User: The target is FAD assembly factor SdhE from Gammaproteobacteria.

Target sequence: MISNEERNRLCWRSRRGVLELDLLLGPFIQEMYEALTPEQRKTYALLLEQEDTDLLDWFARKKVAENDSLQKLVDIILDHA

Starting minibinder: SMTWDEFKKLLDEKKVKLVPVEAIRQDDEPIDLDSVLDSLEDATIFAIDLVEEDGKYYVILYYDSKYGDPVMVRMEVSKEDLEKVKEILEANQ

The predicted pose of the binder on its target:
């Protein structure tokens, strides 16, 4: 069986150790990876490079993400929740 | 998911040898390779990848250390032993 290294790496990086983020990101990537386009998966990887405090602010809608693709993905994650 | 202890037992039964070559936390902090086996004590493995790259073969483990840190370790394996790992994974799905 061919492993899906990209999926496993994204799931691994989604584990932040912060309860609110783990409840949003973990289920999202586990359930939605196959439905995302290659570009959306790349954007998700970029999202995971951001600081936990920025992520929390975006998901709480306290600020808007720096680019449109990133903000659209934030909206998709919140919709999935 | 499988504990390291369960996986290690299956590897030992088939005489599979894995050699850590890289280990990092999910925030990209490197882990001393001399510490990897100790960090696997009591660990839960939540994913395993089998990878061929440039004629070498690897088993990648993603695990929660006993301190709760998600870790990725890249372990080199022979081609022969990789096939045994495939058998273990297929039998335990």
């Amino acid at each position: 069986m061919i492993s899906n290294e990209e999926r496993n790496r994204l799931c691994w990086r989604s584990r932040r150790g912060v309860l609110e983020l783990d409840l949003l990101l973990g289920p999202f990537i586990q359930e939605m990876y196959e439905a995302l386009t290659p570009e959306q998966r790349k954007t998700y990887a970029l999202l995971l490079e951001q600081e936990d405090t920025d992520l929390l602010d975006w998901f709480a809608r306290k600020k808007v993400a720096e680019n449109d693709s990133l903000q659209k993905l934030v909206d998709i994650i919140l919709d999935h929740a | 998911s499988m504990t390291w202890d369960e996986f290690k037992k299956l590897l030992d039964e088939k005489k599979v040898k894995l050699v850590p070559v890289e280990a990092i936390r999910q925030d990209d902090e490197p882990i001393d390779l001399d510490s990897v086996l100790d960090s696997l004590e009591d660990a839960t493995i939540f994913a395993i990848d089998l990878v061929e790259e440039d004629g070498k073969y690897y088993v990648i483990l993603y695990y929660d250390s006993k301190y709760g840190d998600p870790v990725m370790v890249r372990m080199e394996v022979s081609k022969e032993d990789l096939e045994k790992v495939k058998e273990i994974l297929e039998a335990n799905q």

Reply: All structures and effects on binding here are computed predictions, and none has been tested by experiment.

User: What does the binder replacement Q26→P do as a first step?

Reply: It is expected to help. In this loop, proline keeps glutamine's contact with target W12 and its backbone hydrogen bond to target R13, and trades contacts with target R15 for packing against R13. Its ring may hold the loop in a suitable shape. This design becomes the template for the next step.

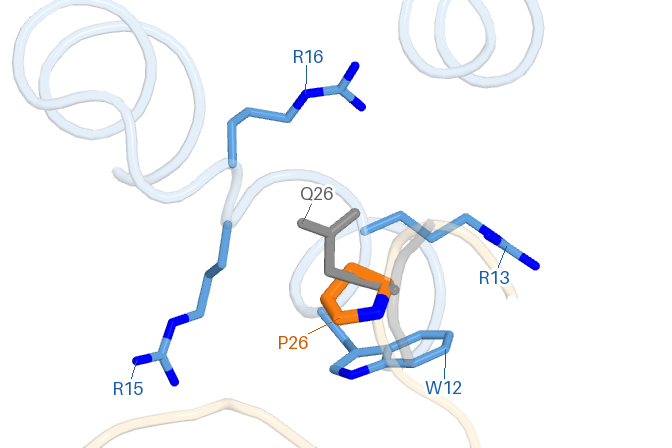
Q26→P near target W12, R13, R15 and R16, with the old side chain gray, the new one orange and target residues blue. Throughout, dashed lines are the polar contacts of just the one model drawn; some don't hold up in repeat predictions, and the text doesn't count them.

User: How about I24→Y with D49→N?

Reply: Predicted binding is stronger, and both join the template. On strand 1, tyrosine meets target W12 as isoleucine does, but offers an aromatic surface. On strand 2, asparagine keeps hydrogen bonds to target S3 and N8 while removing a negative charge beside target E5. Binder D28 also gains a salt bridge to target R9. Either replacement could be responsible.

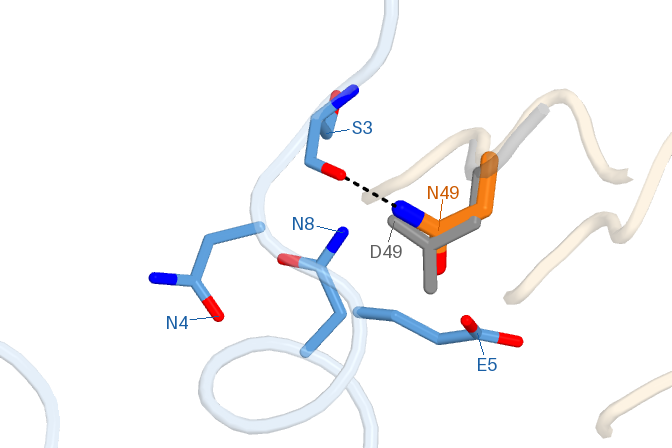
D49→N beside target S3, N4, E5 and N8.

User: What happens with F46→M, A47→L, D64→V and E90→I?

Reply: They are predicted to weaken binding greatly, so the template stays. The binder cannot be placed reliably, leaving only the old contacts as clues. Valine cannot keep the salt bridge from D64 on strand 3 to target R15, and leucine may crowd target N8 where the small A47 fits.

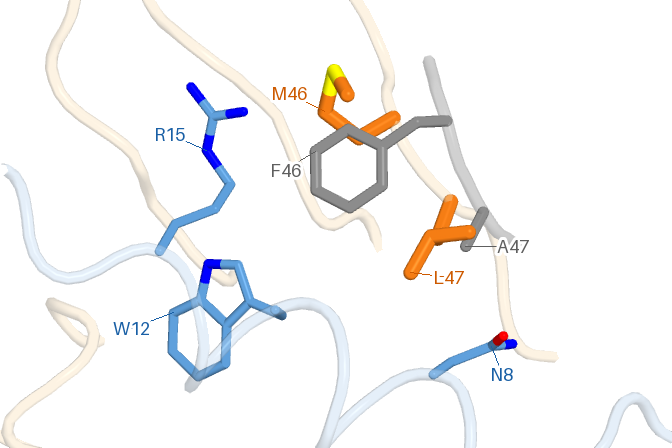
A47→L and F46→M with target N8, W12 and R15.

User: And D28→E with M72→I?

Reply: This pair is expected to hurt badly and is dropped. The modeled complex is too uncertain to show new contacts. In the template, loop residue D28 pairs with target R9 and R13, while M72 on strand 4 lies against target W12. A longer acid or a branched side chain might disturb those fits despite similar chemistry.

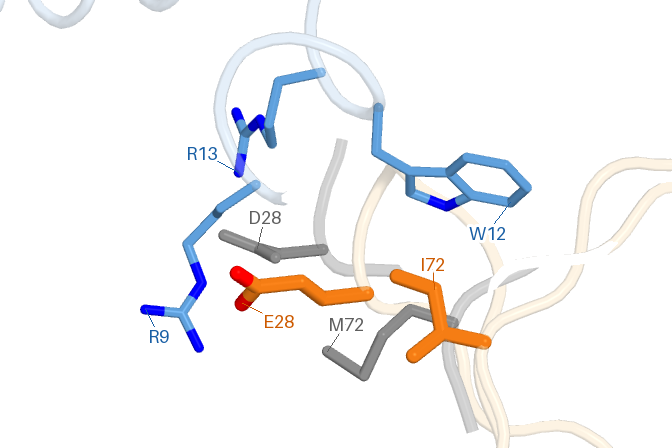
D28→E and M72→I with target R9, W12 and R13.

User: What about Y24→I, R25→N, N49→D and D81→E?

Reply: Predicted binding is much weaker, so none is kept. This step undoes the pair adopted earlier, taking the aromatic ring away from target W12 and returning an acid beside target E5. That plausibly contributes, though the other replacements are not cleared: binder position 25 grazes W12, and position 81 has no lasting target contact.

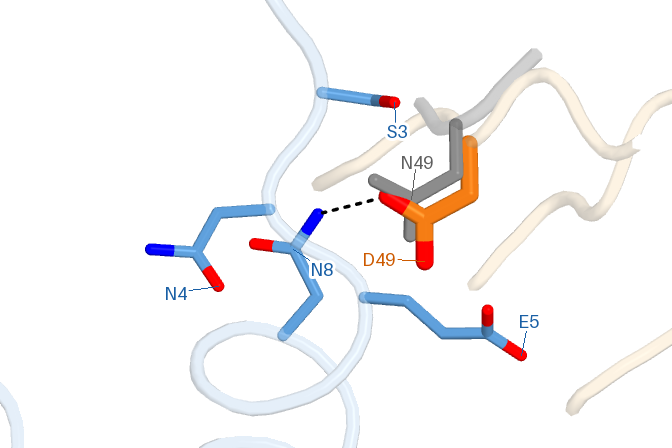
N49→D near target S3, N4, E5 and N8.

User: Suppose the step is R25→Y, P26→E, N49→D and P70→K?

Reply: It is expected to hurt severely, and the template stands. No dependable bound arrangement emerges. The binder gives up prolines that rest against target W12 and R15, and again has an acid at the position facing target E5. A looser backbone and charge repulsion are both possible causes.

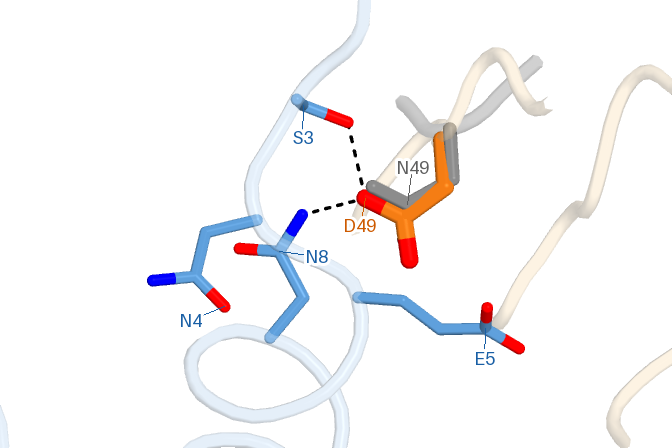
N49→D shown with target S3, N4, E5 and N8.

User: Does V71→Y alone matter?

Reply: Predicted binding is essentially unchanged, so the template keeps valine. Either residue at this strand 4 position only brushes target W12, which suggests that the larger ring adds little to the interface.

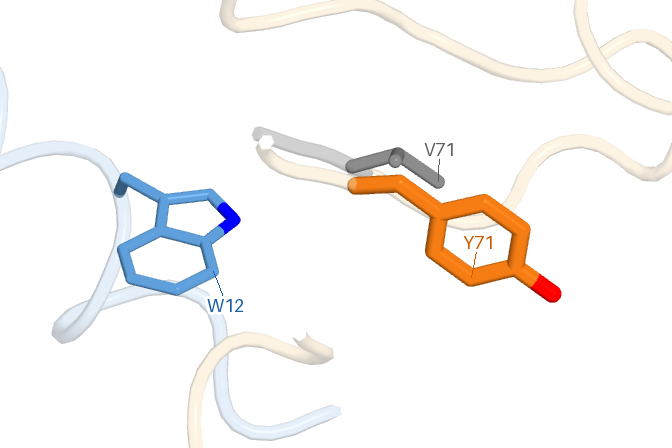
V71→Y near target W12.

User: What comes of P26→Q, S35→K, F46→H and N49→D?

Reply: The set is predicted to weaken binding and is left out. Glutamine regains its hydrogen bond to the backbone of target R15, but aspartate loses the one to the backbone of target S3 and sits by the acidic E5. Binder H46 makes only marginal contact, and K35 nothing steady. Restoring a hydrogen bond apparently does not offset the other changes.

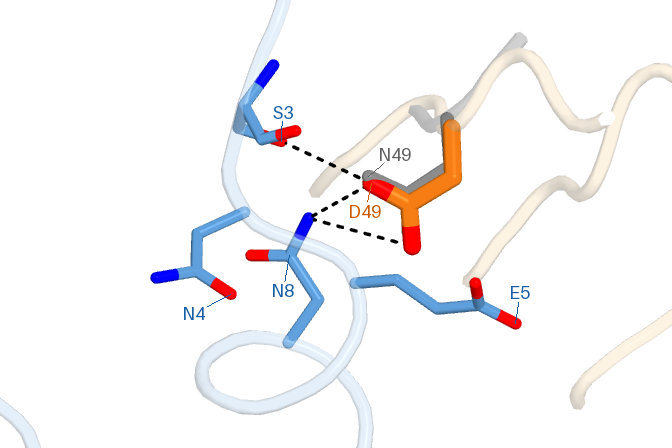
N49→D among target S3, N4, E5 and N8.

User: And N49→H by itself?

Reply: That is expected to hurt, so asparagine stays. Histidine still touches target E5 and hydrogen bonds to target N8, but loses the bond to the backbone of target S3. Although binder I48 gains contact with target M1, the ring probably fits this polar site less well.

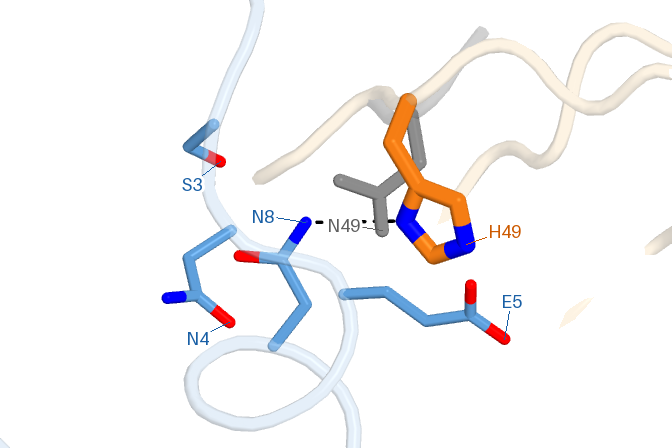
N49→H beside target S3, N4, E5 and N8.

User: How do P26→I, L50→N and D64→A fare?

Reply: Predicted binding is far weaker, and the template is retained. Isoleucine reaches target W12, R13 and R16, while binder N50 only skims target I2. However, alanine loses the salt bridge to target R15, and binder N49 loses its bond to target S3. These polar losses may outweigh the wider packing.

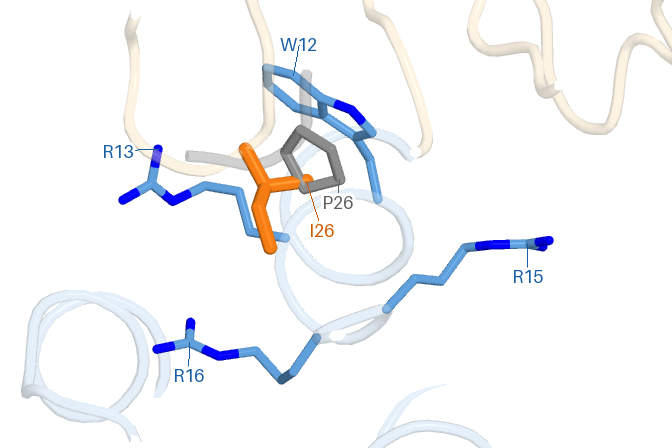
P26→I with target W12, R13, R15 and R16.

User: What about Y24→F, D27→F, L50→I and M72→Q?

Reply: Together they are expected to hurt greatly, and none is adopted. Binder F27 gains packing against target R13, L48 and E49, but its neighbor P26 loses the backbone hydrogen bond to R13. Binder F24 and Q72 still meet target W12. A shifted loop, or a polar amide against the tryptophan, could explain the drop.

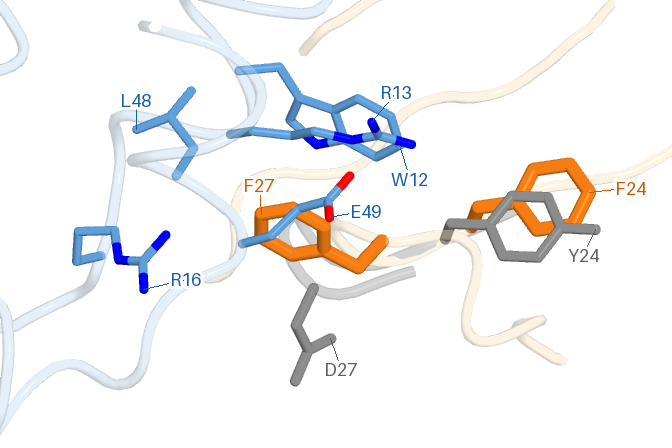
D27→F and Y24→F with target W12, R13, R16, L48 and E49.

User: What follows from E22→A, F46→N, I48→V and V71→Y?

Reply: This step is predicted to strengthen binding, and all four enter the template. On strand 2, I48 hardly reaches the target, whereas V48 lies against target M1 and forms a hydrogen bond between their backbones. Binder N46 and Y71 make only glancing contacts, and A22 no steady one. Securing the target's N-terminus is a plausible explanation, though V48 is never assessed alone.

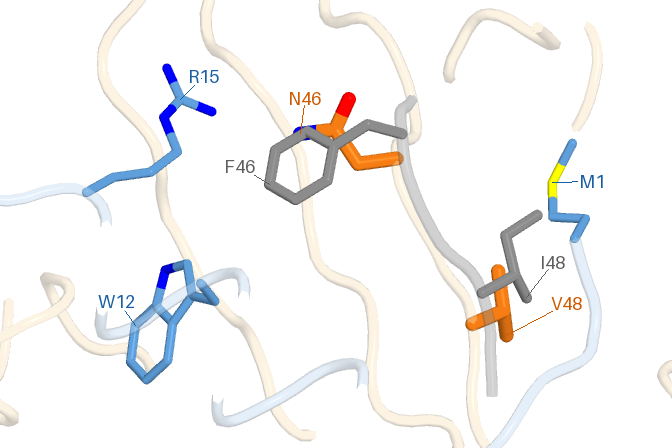
I48→V and F46→N with target M1, W12 and R15.

User: And Y24→K with E90→N?

Reply: Predicted binding is weaker, so neither is kept. Lysine still meets target W12, but binder P70 loses its backbone hydrogen bond to that residue. Position 90, in the binder's third helix, grazes target I2 either way. A flexible, charged chain may support the tryptophan less well than a ring.

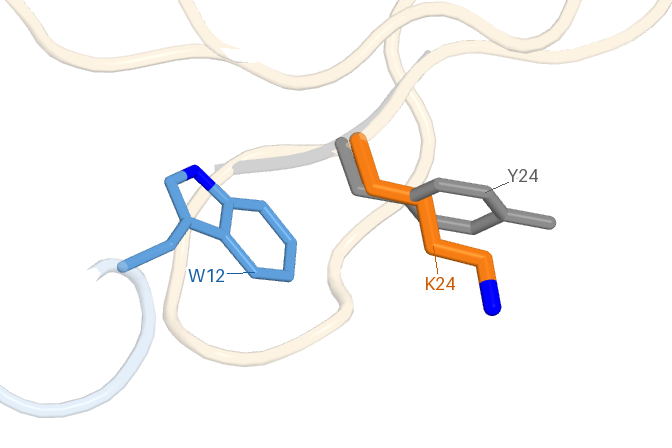
Y24→K near target W12.

User: What do D38→E, N49→S and I60→F do?

Reply: They are expected to help and are carried into the template. Serine hydrogen bonds to target E5 and N8, and F60 on strand 3 reaches E5, which isoleucine does not. Binder Y62 also gains a hydrogen bond to E5, and binder V48 pairs backbones with target S3. Binder E38 has no steady contact. The smaller serine and larger ring may together improve the fit around E5.

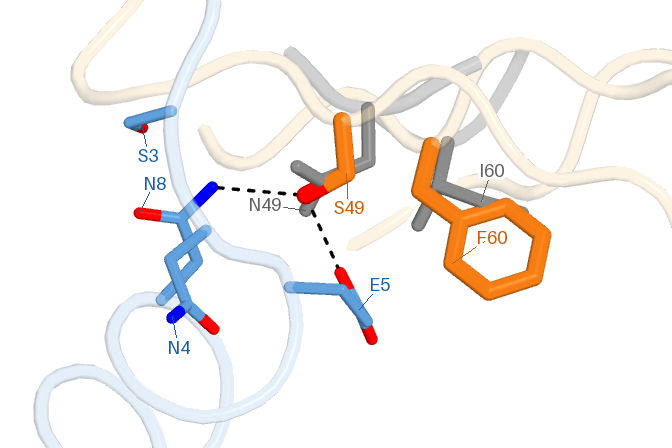
N49→S and I60→F with target S3, N4, E5 and N8.

User: How about P26→E with P70→K?

Reply: The pair is predicted to weaken binding sharply, leaving the template as it is. Glutamate loses the backbone hydrogen bond to target R13 and most contact with target W12. Lysine touches target W12 and R15 but loses the backbone bond to W12, and binder Y24 no longer packs there. One or both prolines probably help shape this patch.

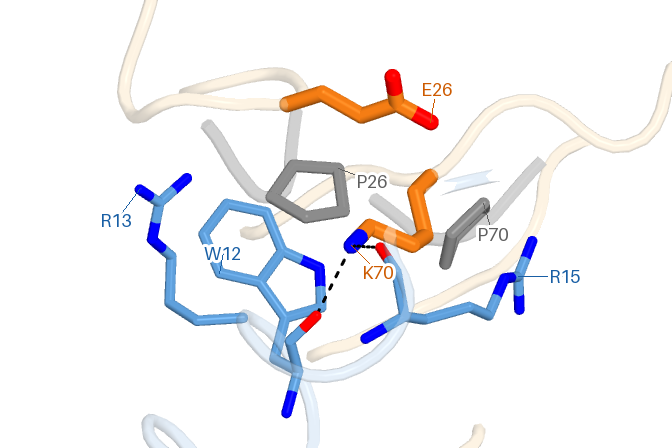
P70→K and P26→E with target W12, R13 and R15.

User: And M72→F with E90→M?

Reply: Predicted binding is much weaker, and both are discarded. Phenylalanine still contacts target W12, and binder M90 gains packing with target I2. Yet binder P70 loses its hydrogen bond to W12, while binder L50 and L89 lose contact with target I2 and M1, respectively. The rigid ring may displace the tryptophan, or M90 may disturb the target's N-terminus.

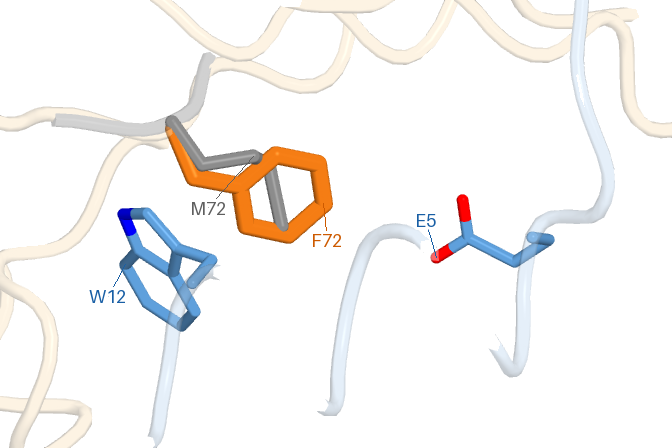
M72→F with target E5 and W12.

User: Which design is best overall?

Reply: The current template, whose predicted binding is far stronger than the starting design's, with a confidently modeled interface. It carries E22→A, I24→Y, Q26→P, D38→E, F46→N, I48→V, D49→S, I60→F and V71→Y.

Final sequence: SMTWDEFKKLLDEKKVKLVPVAAYRPDDEPIDLDSVLESLEDATINAVSLVEEDGKYYVFLYYDSKYGDPYMVRMEVSKEDLEKVKEILEANQ

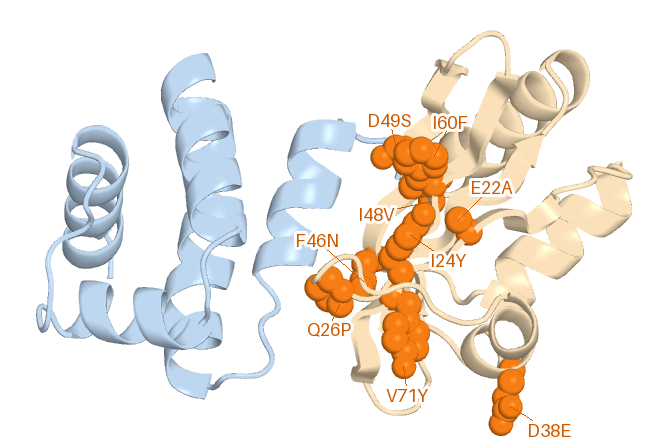
The whole final complex, with the target pale blue, the binder pale orange and side chains that differ from the start as orange spheres.

User: What does this target want from a binder?

Reply: The predictions favor surrounding target W12 with aromatic and nonpolar side chains, here binder Y24, P26, Y62 and M72. Binder P26 and P70 add backbone hydrogen bonds to target R13 and W12. The nearby arginines suit acids, with binder D28 facing target R9 and R13, and binder D64 facing target R15.

Toward the target's N-terminus, they favor backbone pairing through binder V48 and nonpolar contact with target M1 and I2 from binder V48, L50 and L89. Around target E5 and N8, the favored binder has a small A47, a compact neutral hydrogen bonder such as serine at 49, and aromatic rings at 60 and 62.

They disfavor histidine at binder position 49, and combinations that put an acid there, remove the prolines or D64, or replace Y24, D28 or M72. Most of that evidence comes from grouped replacements, so individual blame is uncertain. Extra packing is generally not expected to help when it costs established hydrogen bonds or salt bridges.